Sequence changes in a designed minibinder against an LprI N-terminal domain-containing protein from Aeromonas

The target was the lysozyme inhibitor LprI N-terminal domain-containing protein from Aeromonas, possibly one domain of the full protein. The binder was a 63-residue minibinder.

Target sequence: MKGLVLGAVLAVCTGTAWGQQLSNKYPNGIDYVESYDARYCAMVAHQANVTMKLRLFYGESRAKALEAARREIDWSAESGDNLAATNGLIRVRLIHEAYQKPLPGSDEGKSQLVNEFESSVMKRCLGRS

Starting binder sequence: MEEFAEYVIYLLTLLTNSDDDESYDKQMDKLKKVYKENPEEVKKLADYKKYKYAYNFLEFSFA

Structure prediction before any mutation:
């Protein structure tokens, strides 16, 4: 029996100190996003940062970025992981928003756009709470 | 409720499969209208495990 990171600690044969390090996994139907608090919104804003960096500095196409987000959503829907499905949908939105921005002509302009996009996403996310 | 929720999920599927700004914006506009015009039905999505992700996305997007 393999100790799976998602809930491997549910098996009796792994009677190690699960009580001390109980998994707080959020399986199907548990709303991990109880509110759009600073911790969650920081994660969303970081995703926006990464999305824009991949576009501007690593040349990732919109199609490739969307393919990855779609795989996350499809996998999450099959497993019933509501948090992952939520994150995947937000990622689709962030990809479209990032790729709608005009391309800056300089590395300084690119860095500024990354920071501005991340900050705008953080502000919008916190405004939902 | 099931018919409302299935419509929302249908729109989210179209959004996810959108490859360009026109398709994406069209689905976002429809989702925004649903959110604004059906506040009680949207709120009820949060009560169902299988629809919770739709509620989360609508709140992120339009609240």
């Amino acid at each position: 029996m393999k100790g799976l990171v998602l809930g491997a600690v549910l098996a009796v044969c792994t009677g190690t100190a699960w009580g001390q390090q109980l998994s707080n996994k959020y399986p199907n139907g548990i709303d991990y996003v109880e509110s759009y608090d600073a911790r969650y919104c920081a994660m969303v804003a970081h995703q926006a940062n990464v999305t824009m960096k991949l576009r501007l500095f690593y040349g990732e196409s919109r199609a490739k970025a969307l393919e990855a987000a779609r795989r996350e959503i499809d996998w999450s829907a099959e497993s019933g992981d509501n948090l992952a499905a939520t994150n995947g949908l937000i990622r689709v939105r962030l990809i479209h928003e990032a790729y709608q921005k005009p391309l800056p002509g300089s590395d300084e302009g690119k860095s500024q756009l990354v920071n501005e996009f991340e900050s705008s996403v953080m502000k919008r996310c916190l405004g939902r709470s | 409720m099931e018919e409302f929720a299935e419509y929302v999920i249908y729109l989210l599927t179209l959004l996810t499969n959108s490859d360009d700004d026109e398709s994406y914006d069209k689905q976002m506009d429809k989702l925004k209208k649903v959110y604004k015009e059906n506040p009680e039905e949207v709120k009820k999505l949060a009560d169902y495990k299988k629809y919770k992700y739709a509620y989360n996305f609508l709140e992120f997007s339009f609240a």

The structures and the binding outcomes described here were all computed; none was measured in an experiment.

The site on the target was mostly helical and rich in arginine. Arg62, Arg70, Arg93, Arg124 and Arg128 gave it positive charge, while Leu89, Ile90 and Val44 offered nonpolar surface. Asn82, Thr86, His96 and Gln100 added polar groups, and a loop contributed Asp31, Tyr32, Val33 and Tyr36.

The starting binder met this surface with three parts of its chain. At the end of helix 1 and in the loop after it, Leu12 packed on the target's Leu89, the backbones of Thr16 and Ser18 hydrogen-bonded to Arg70, and Asp19 formed a salt bridge with Arg70. In helix 2, Asp21 paired with Arg62, while Tyr24 and Met28 packed on Arg93. Helix 4 supplied the largest share: Tyr53, Asn56, Phe57, Phe60 and Ser61 ran across the nonpolar patch and its polar rim. In each round below, a mutation was compared with the baseline, meaning the best design up to that point.

Round 1. The Asn17Gln mutant looked, in all honesty, like a step backward in predicted binding. Residue 17 lay at the end of the binder's helix 1, where asparagine only grazed the target's Arg70, and the longer glutamine did no more. Elsewhere, the Ser18 backbone lost its hydrogen bond to Arg70, and Phe60 no longer packed on Val44. The extra length may have disturbed the neighboring loop without earning a contact of its own. The baseline was unchanged.

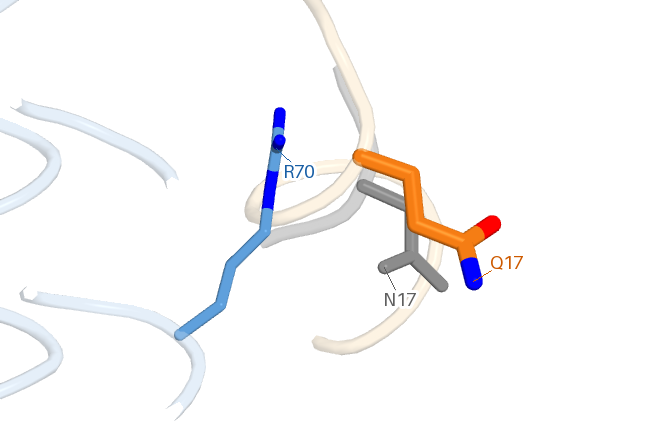
Close-up of Asn17Gln near the target's Arg70, with the old side chain in gray, the new one in orange and the target residue in blue. Here and below, any dashes link polar atoms that lie close in one sampled model; the discussion ignores those that don't recur across predictions.

Round 2. The Ser61Ala variant was predicted to bind less strongly than the baseline. Ser61 sat near the end of helix 4, where its side chain hydrogen-bonded to the target's Arg93. Alanine has no polar group to do this; the modelled contacts at residue 61 were instead backbone hydrogen bonds to Arg93 and Arg128. Losing the hydroxyl was a likely reason for the weaker prediction, since the backbone bonds did not make up for it. Ser61 was kept.

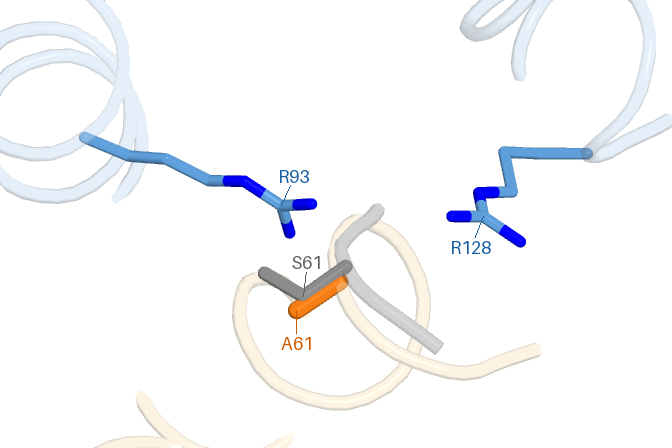
Close-up of Ser61Ala with the target's Arg93 and Arg128.

Round 3. Consider Ser61Trp, at the same position. Relative to the baseline, the predicted affinity of this binder for the target was lowered by a large margin. Serine had offered a small side chain hydrogen-bonded to the target's Arg93. With tryptophan, the model did not settle on a binding arrangement it could support, so no new contacts can be described with any trust. A plausible reason is size: the bulky aromatic side chain may not have fitted where serine had been. The baseline stood.

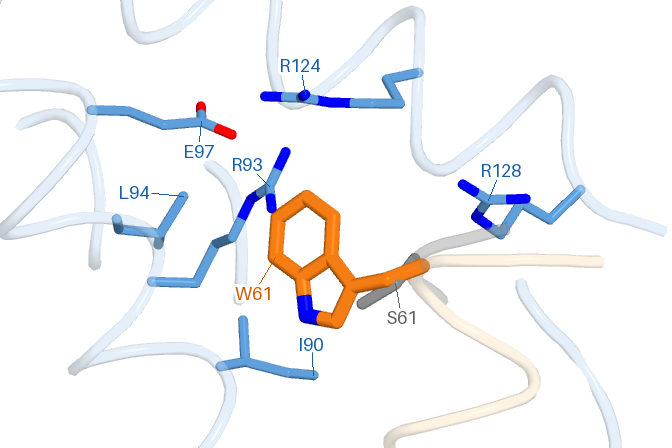
Close-up of Ser61Trp with the target's Ile90, Arg93, Leu94, Glu97, Arg124 and Arg128.

Round 4. The Leu12Met mutant looked like a large step backward in predicted binding. Leu12, in helix 1, packed on the target's Leu89, one nonpolar side chain against another. Methionine is also nonpolar, and it packed on the same residue. The listed contacts therefore do not explain the size of the drop. Methionine's more flexible side chain may have filled the space less well, but that remains a guess. Leu12 was retained.

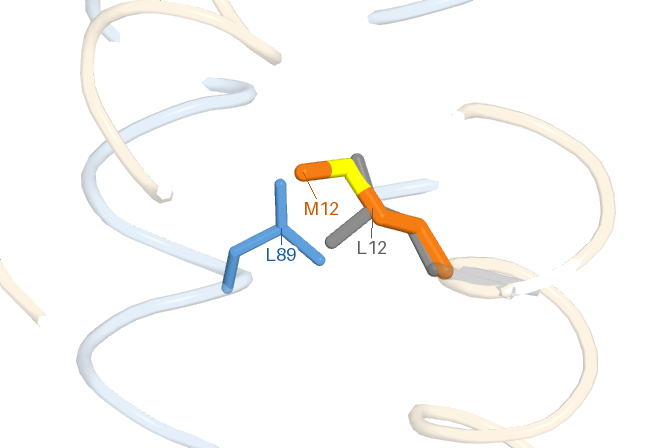
Close-up of Leu12Met against the target's Leu89.

Round 5. The Asp21Glu variant was predicted to bind less strongly. Asp21, in helix 2, formed a salt bridge with the target's Arg62 and both hydrogen-bonded to and packed on Gln100. Glutamate carried the same negative charge and kept the salt bridge, but its hydrogen bond went to His96 instead, and it packed on both His96 and Gln100. Charge alone was evidently not enough in the model; the longer side chain probably suited this spot less well. The baseline did not change.

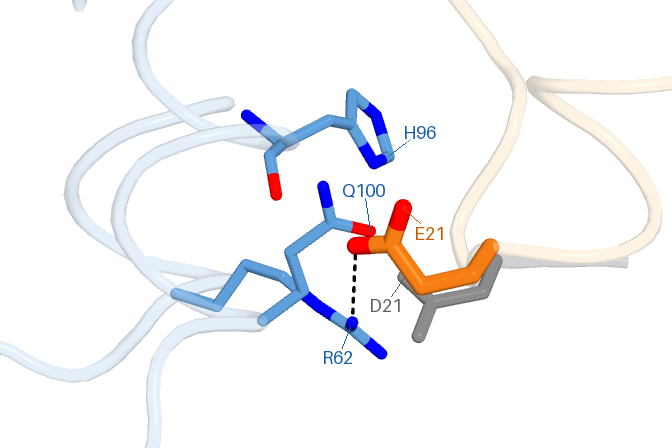
Close-up of Asp21Glu with the target's Arg62, His96 and Gln100.

Round 6. Consider Ser18Asn. Relative to the baseline, the predicted affinity was much lower. Ser18 lay in the loop after helix 1, and its backbone hydrogen-bonded to the target's Arg70 and His96. With asparagine, only the bond to His96 remained. There were gains nearby, as the Asp19 backbone hydrogen-bonded to Arg62 and Asp21 hydrogen-bonded to His96, yet they did not rescue the prediction. The larger side chain may have shifted the loop away from its favored contact with Arg70. Ser18 stayed.

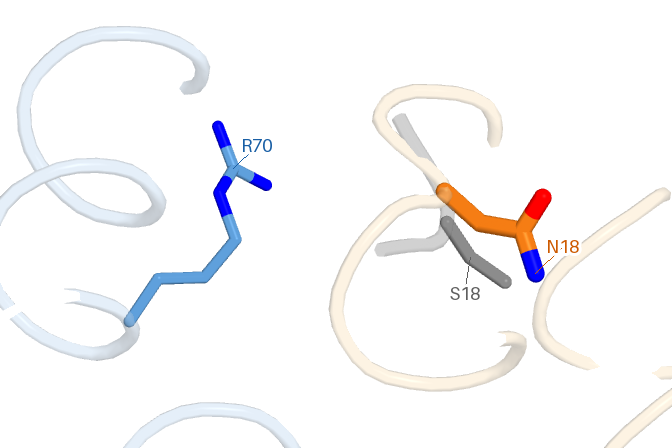
Close-up of Ser18Asn near the target's Arg70.

Round 7. The Lys52Gln mutant looked like a genuine improvement in predicted binding. In helix 4, Lys52 had made only a marginal contact with the target's Asn82. Glutamine packed on both Ile30 and Asn82. Replacing a charged side chain with a shorter, neutral one probably let residue 52 lie closer against this part of the surface. The mutation was carried forward, and the design containing Lys52Gln became the baseline.

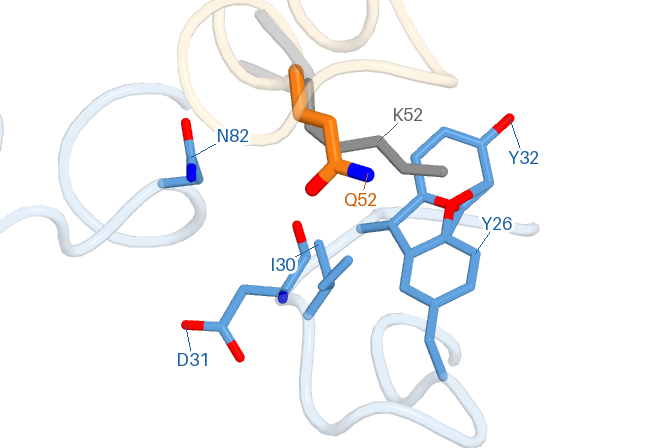
Close-up of Lys52Gln with the target's Tyr26, Ile30, Asp31, Tyr32 and Asn82.

Round 8. The Ala46Thr variant was predicted to bind about as strongly as the baseline. Ala46, in helix 3, had no steady contact with the target. Threonine, which is somewhat larger, packed on the target's Tyr32. That new contact brought no clear predicted benefit, perhaps because it lay at the margin of the interface and added little. The mutation was not carried forward.

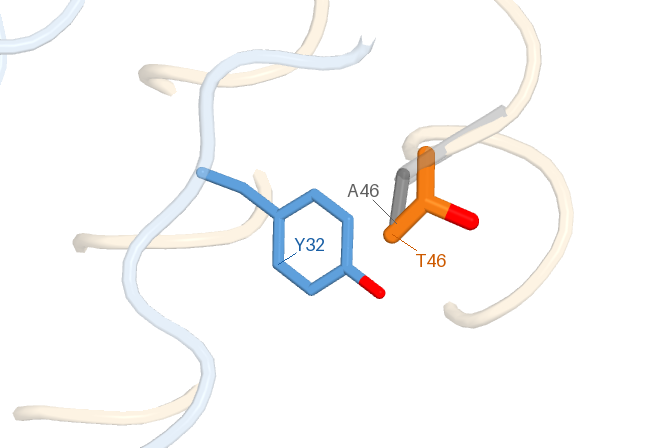
Close-up of Ala46Thr with the target's Tyr32.

Round 9. Consider Asn56Tyr. Relative to the baseline, the predicted affinity was sharply lowered. In helix 4, the Asn56 side chain hydrogen-bonded to the backbone of the target's Val33 and to Thr86, and it packed on both residues. Tyrosine still packed on Val33 and Thr86, and the backbone hydrogen bond from residue 56 to Tyr36 survived, but both side-chain hydrogen bonds were gone. Their loss was the likeliest reason for the drop, as the aromatic ring offered no equivalent. Asn56 was kept.

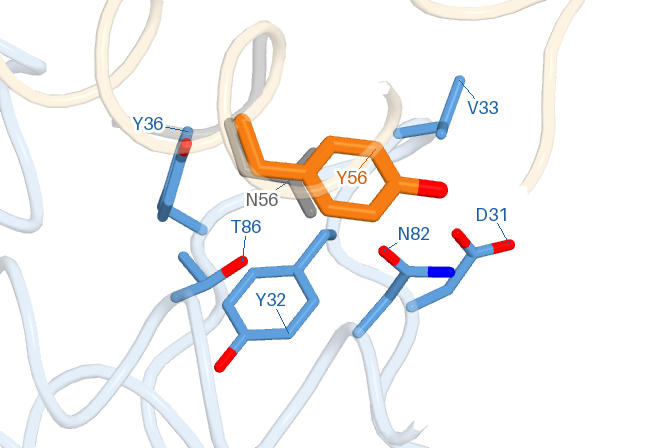
Close-up of Asn56Tyr with the target's Asp31, Tyr32, Val33, Tyr36, Asn82 and Thr86.

Round 10. The Phe60Tyr mutant looked like a step forward in predicted binding. Phe60, in helix 4, packed on the target's Tyr36, Val44, Ile90, Arg93 and Cys125. Tyrosine kept all of that packing and added a hydrogen bond to Arg124. The backbone hydrogen bonds from residue 60 to Tyr36 and Arg128 were lost, as was the one between Asp21 and Gln100. The added hydroxyl probably helped by giving an otherwise aromatic contact a polar partner. Phe60Tyr joined Lys52Gln in the new baseline.

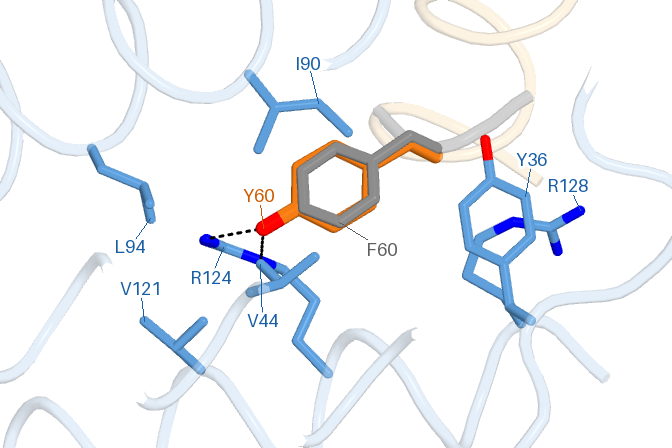
Close-up of Phe60Tyr with the target's Tyr36, Val44, Ile90, Leu94, Val121, Arg124 and Arg128.

Round 11. The Tyr53Trp variant was predicted to bind far less strongly. Tyr53, in helix 4, packed on the target's Asn82, Ala85 and Leu89. Tryptophan packed on the same three residues and even gained a backbone hydrogen bond to Asn82. Elsewhere, however, the binder's Leu12 no longer packed on Leu89. The bulkier ring may have crowded this shared surface, though the contacts only partly account for so large a fall. Tyr53 was retained.

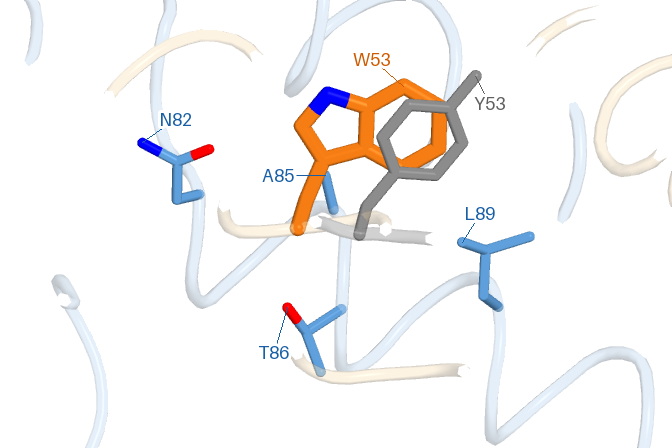
Close-up of Tyr53Trp with the target's Asn82, Ala85, Thr86 and Leu89.

Round 12. Consider Met28Gln. Relative to the baseline, the predicted affinity fell by a large margin. Met28, in helix 2, packed on the target's Arg93; glutamine replaced that packing with a hydrogen bond to the same residue. Three contacts disappeared elsewhere: Leu12 packing on Leu89, the Asp25 hydrogen bond to Gln100, and the Ser61 backbone bond to Arg93. A polar side chain was probably a poor substitute for methionine's nonpolar bulk here. The baseline stood.

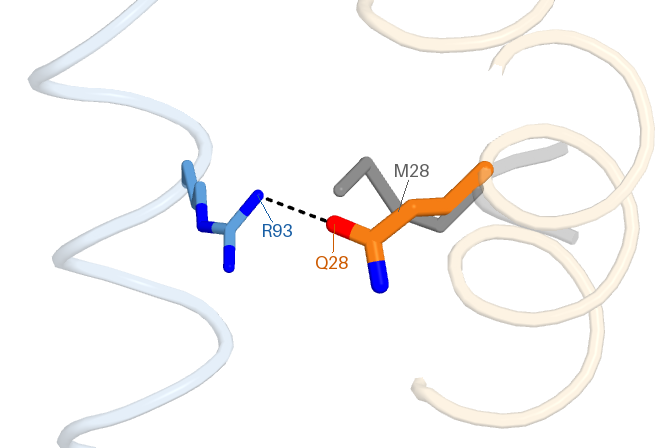
Close-up of Met28Gln with the target's Arg93.

Round 13. The Ser61Asn mutant looked like a step backward in predicted binding. Asparagine kept a side-chain hydrogen bond to the target's Arg93, while the backbone bond moved from Arg93 to Arg128. Asp21 gained a hydrogen bond to Gln100, Tyr53 packing on Ala77, and Tyr60 a backbone bond to Tyr36. Against this, the Ser18 backbone bond to Arg70, the Asp25 bond to Gln100 and the Met28 packing on Arg93 were lost. Asparagine's larger size may have caused the rearrangement, since polarity was preserved. Ser61 stayed.

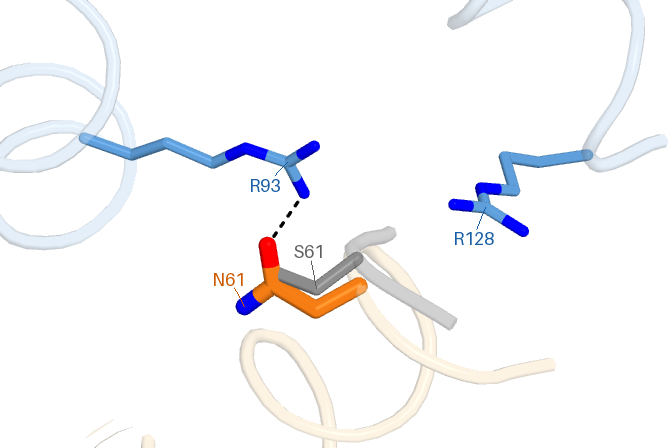
Close-up of Ser61Asn with the target's Arg93 and Arg128.

Round 14. The Phe57Gln variant was predicted to bind far less strongly. Phe57, in helix 4, packed on the target's Leu89, Ile90 and Arg93. With glutamine, the model gave no arrangement of the complex that could be relied on, so its contacts cannot be compared. Placing a polar side chain where an aromatic one had met leucine and isoleucine was the probable cause. The baseline was unchanged.

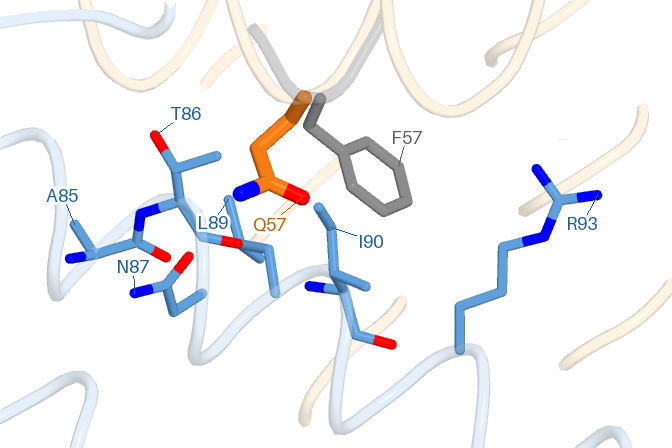
Close-up of Phe57Gln, laid onto the earlier design's pose, with the target's Ala85, Thr86, Asn87, Leu89, Ile90 and Arg93.

Round 15. Consider Tyr60Glu. Relative to the baseline, the predicted affinity was lowered. Glutamate formed salt bridges with the target's Arg93 and Arg128, and the backbone of residue 60 hydrogen-bonded to Tyr36, Arg93 and Arg128. But packing on Val44, Arg93 and Cys125 was lost, along with the hydrogen bond to Arg124. Asn56 also lost its packing on Val33 and its backbone bond to Tyr36, and Phe57 its packing on Arg93. The new charge pairs probably did not repay the loss of the aromatic ring. Tyr60 was kept.

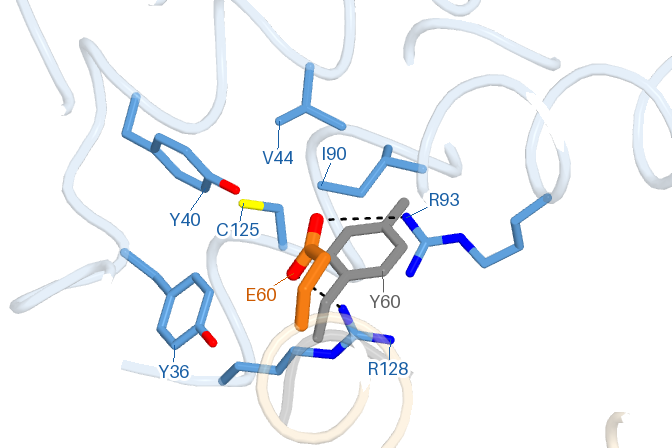
Close-up of Tyr60Glu with the target's Tyr36, Tyr40, Val44, Ile90, Arg93, Cys125 and Arg128.

Round 16. The Lys50Arg mutant looked like a wash in predicted binding. Residue 50, in helix 4, made only a glancing contact with the target's Asn82, and this was true of both side chains. Tyr53 no longer packed on Asn82, but that brought no clear penalty. Both side chains are long and positively charged, so a similar result was reasonable at so peripheral a position. Lys50 was retained.

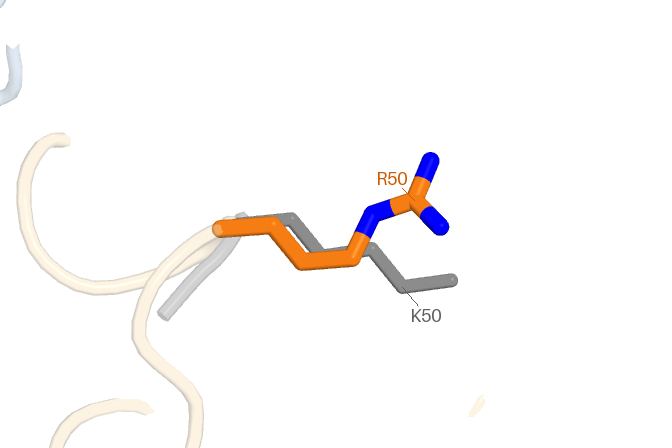
Close-up of Lys50Arg, with no target residue close enough to be drawn.

Round 17. The Phe57Tyr variant was predicted to bind much less strongly. Tyrosine still packed on the target's Leu89 and Ile90, but not on Arg93. Gln52 gained packing on Asn82, whereas Asp21 lost its packing on Gln100, Asp25 its hydrogen bond to Gln100, and Ser61 its backbone bond to Arg93. The added hydroxyl, with no hydrogen bond to the target, was probably unwelcome at this largely nonpolar contact. Phe57 stayed in the baseline.

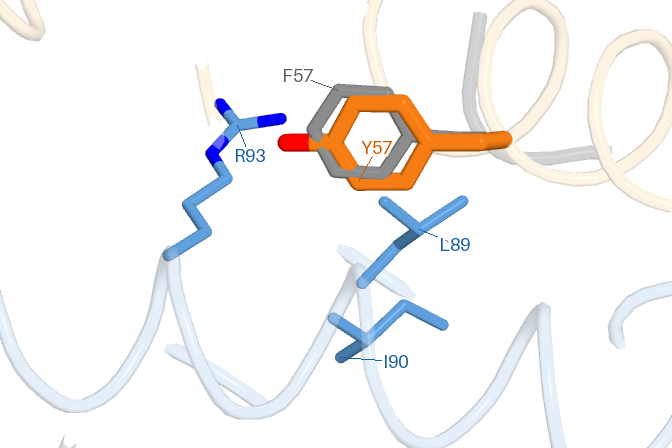
Close-up of Phe57Tyr with the target's Leu89, Ile90 and Arg93.

Round 18. Consider Thr16Ala. Relative to the baseline, the predicted affinity was lowered. Thr16, near the end of helix 1, hydrogen-bonded to the target's Arg70 through its backbone, and alanine preserved that bond. Asp21 gained a hydrogen bond to Gln100, but Asn56 lost packing on Tyr32 and Ser61 lost its backbone bond to Arg93. The contacts at residue 16 itself do not explain the result; the smaller side chain may have had an indirect effect. Thr16 was kept.

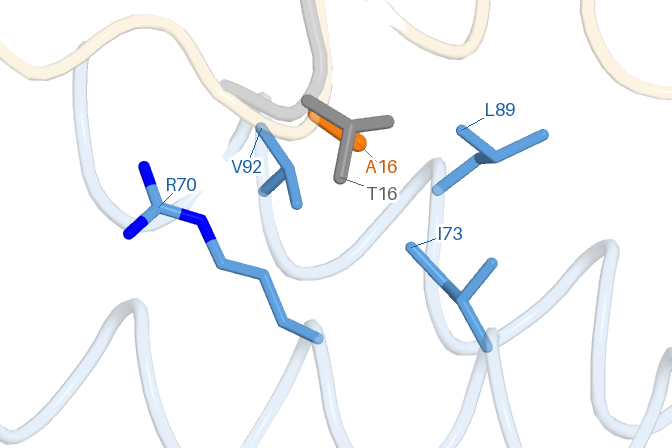
Close-up of Thr16Ala with the target's Arg70, Ile73, Leu89 and Val92.

The best design overall was therefore the one carrying Lys52Gln + Phe60Tyr. Its binding was predicted to be far stronger than that of the starting binder, and its modelled interface was a confident one.

Final binder sequence: MEEFAEYVIYLLTLLTNSDDDESYDKQMDKLKKVYKENPEEVKKLADYKKYQYAYNFLEYSFA

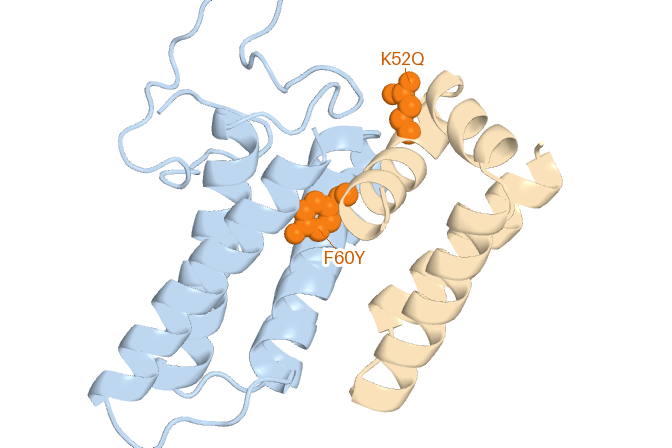
The whole final complex, with the target in pale blue, the binder in pale orange and the side chains that differ from the start as orange spheres.

Taken together, the predictions favored a binder whose helix 4 carried most of the interface. Position 57 called for phenylalanine against the target's Leu89, Ile90 and Arg93; both glutamine and tyrosine were predicted to be much worse. Position 60 also favored an aromatic ring, but there a hydroxyl helped: tyrosine was preferred to phenylalanine, and glutamate fell behind despite its salt bridges. One aromatic position thus tolerated polarity and the other did not. At position 53, tyrosine was favored over the bulkier tryptophan.

Small polar side chains mattered too. Asn56 was favored for its hydrogen bonds to Val33 and Thr86, which tyrosine could not replace. Ser61 was preferred to alanine, asparagine and tryptophan, a pattern that fits a need for both small size and a polar group near Arg93. At position 52, neutral glutamine was favored over lysine.

In helices 1 and 2, the predictions favored Leu12 against Leu89, Met28 against Arg93, and aspartate rather than glutamate at position 21, facing Arg62. The loop after helix 1 appeared sensitive: larger side chains at positions 17 and 18 both coincided with loss of the Ser18 backbone bond to Arg70. Thr16 was also favored, for reasons the contacts left unclear.

The changes to avoid, by these predictions, were added bulk at positions 53 and 61, polar replacements at 28 and 57, and trading aromatic packing for charge at 60. The arginines of the target did not make every acidic substitution worthwhile. Nor did a new contact guarantee a gain, as Ala46Thr showed, and the peripheral positions 46 and 50 offered little in the substitutions tried.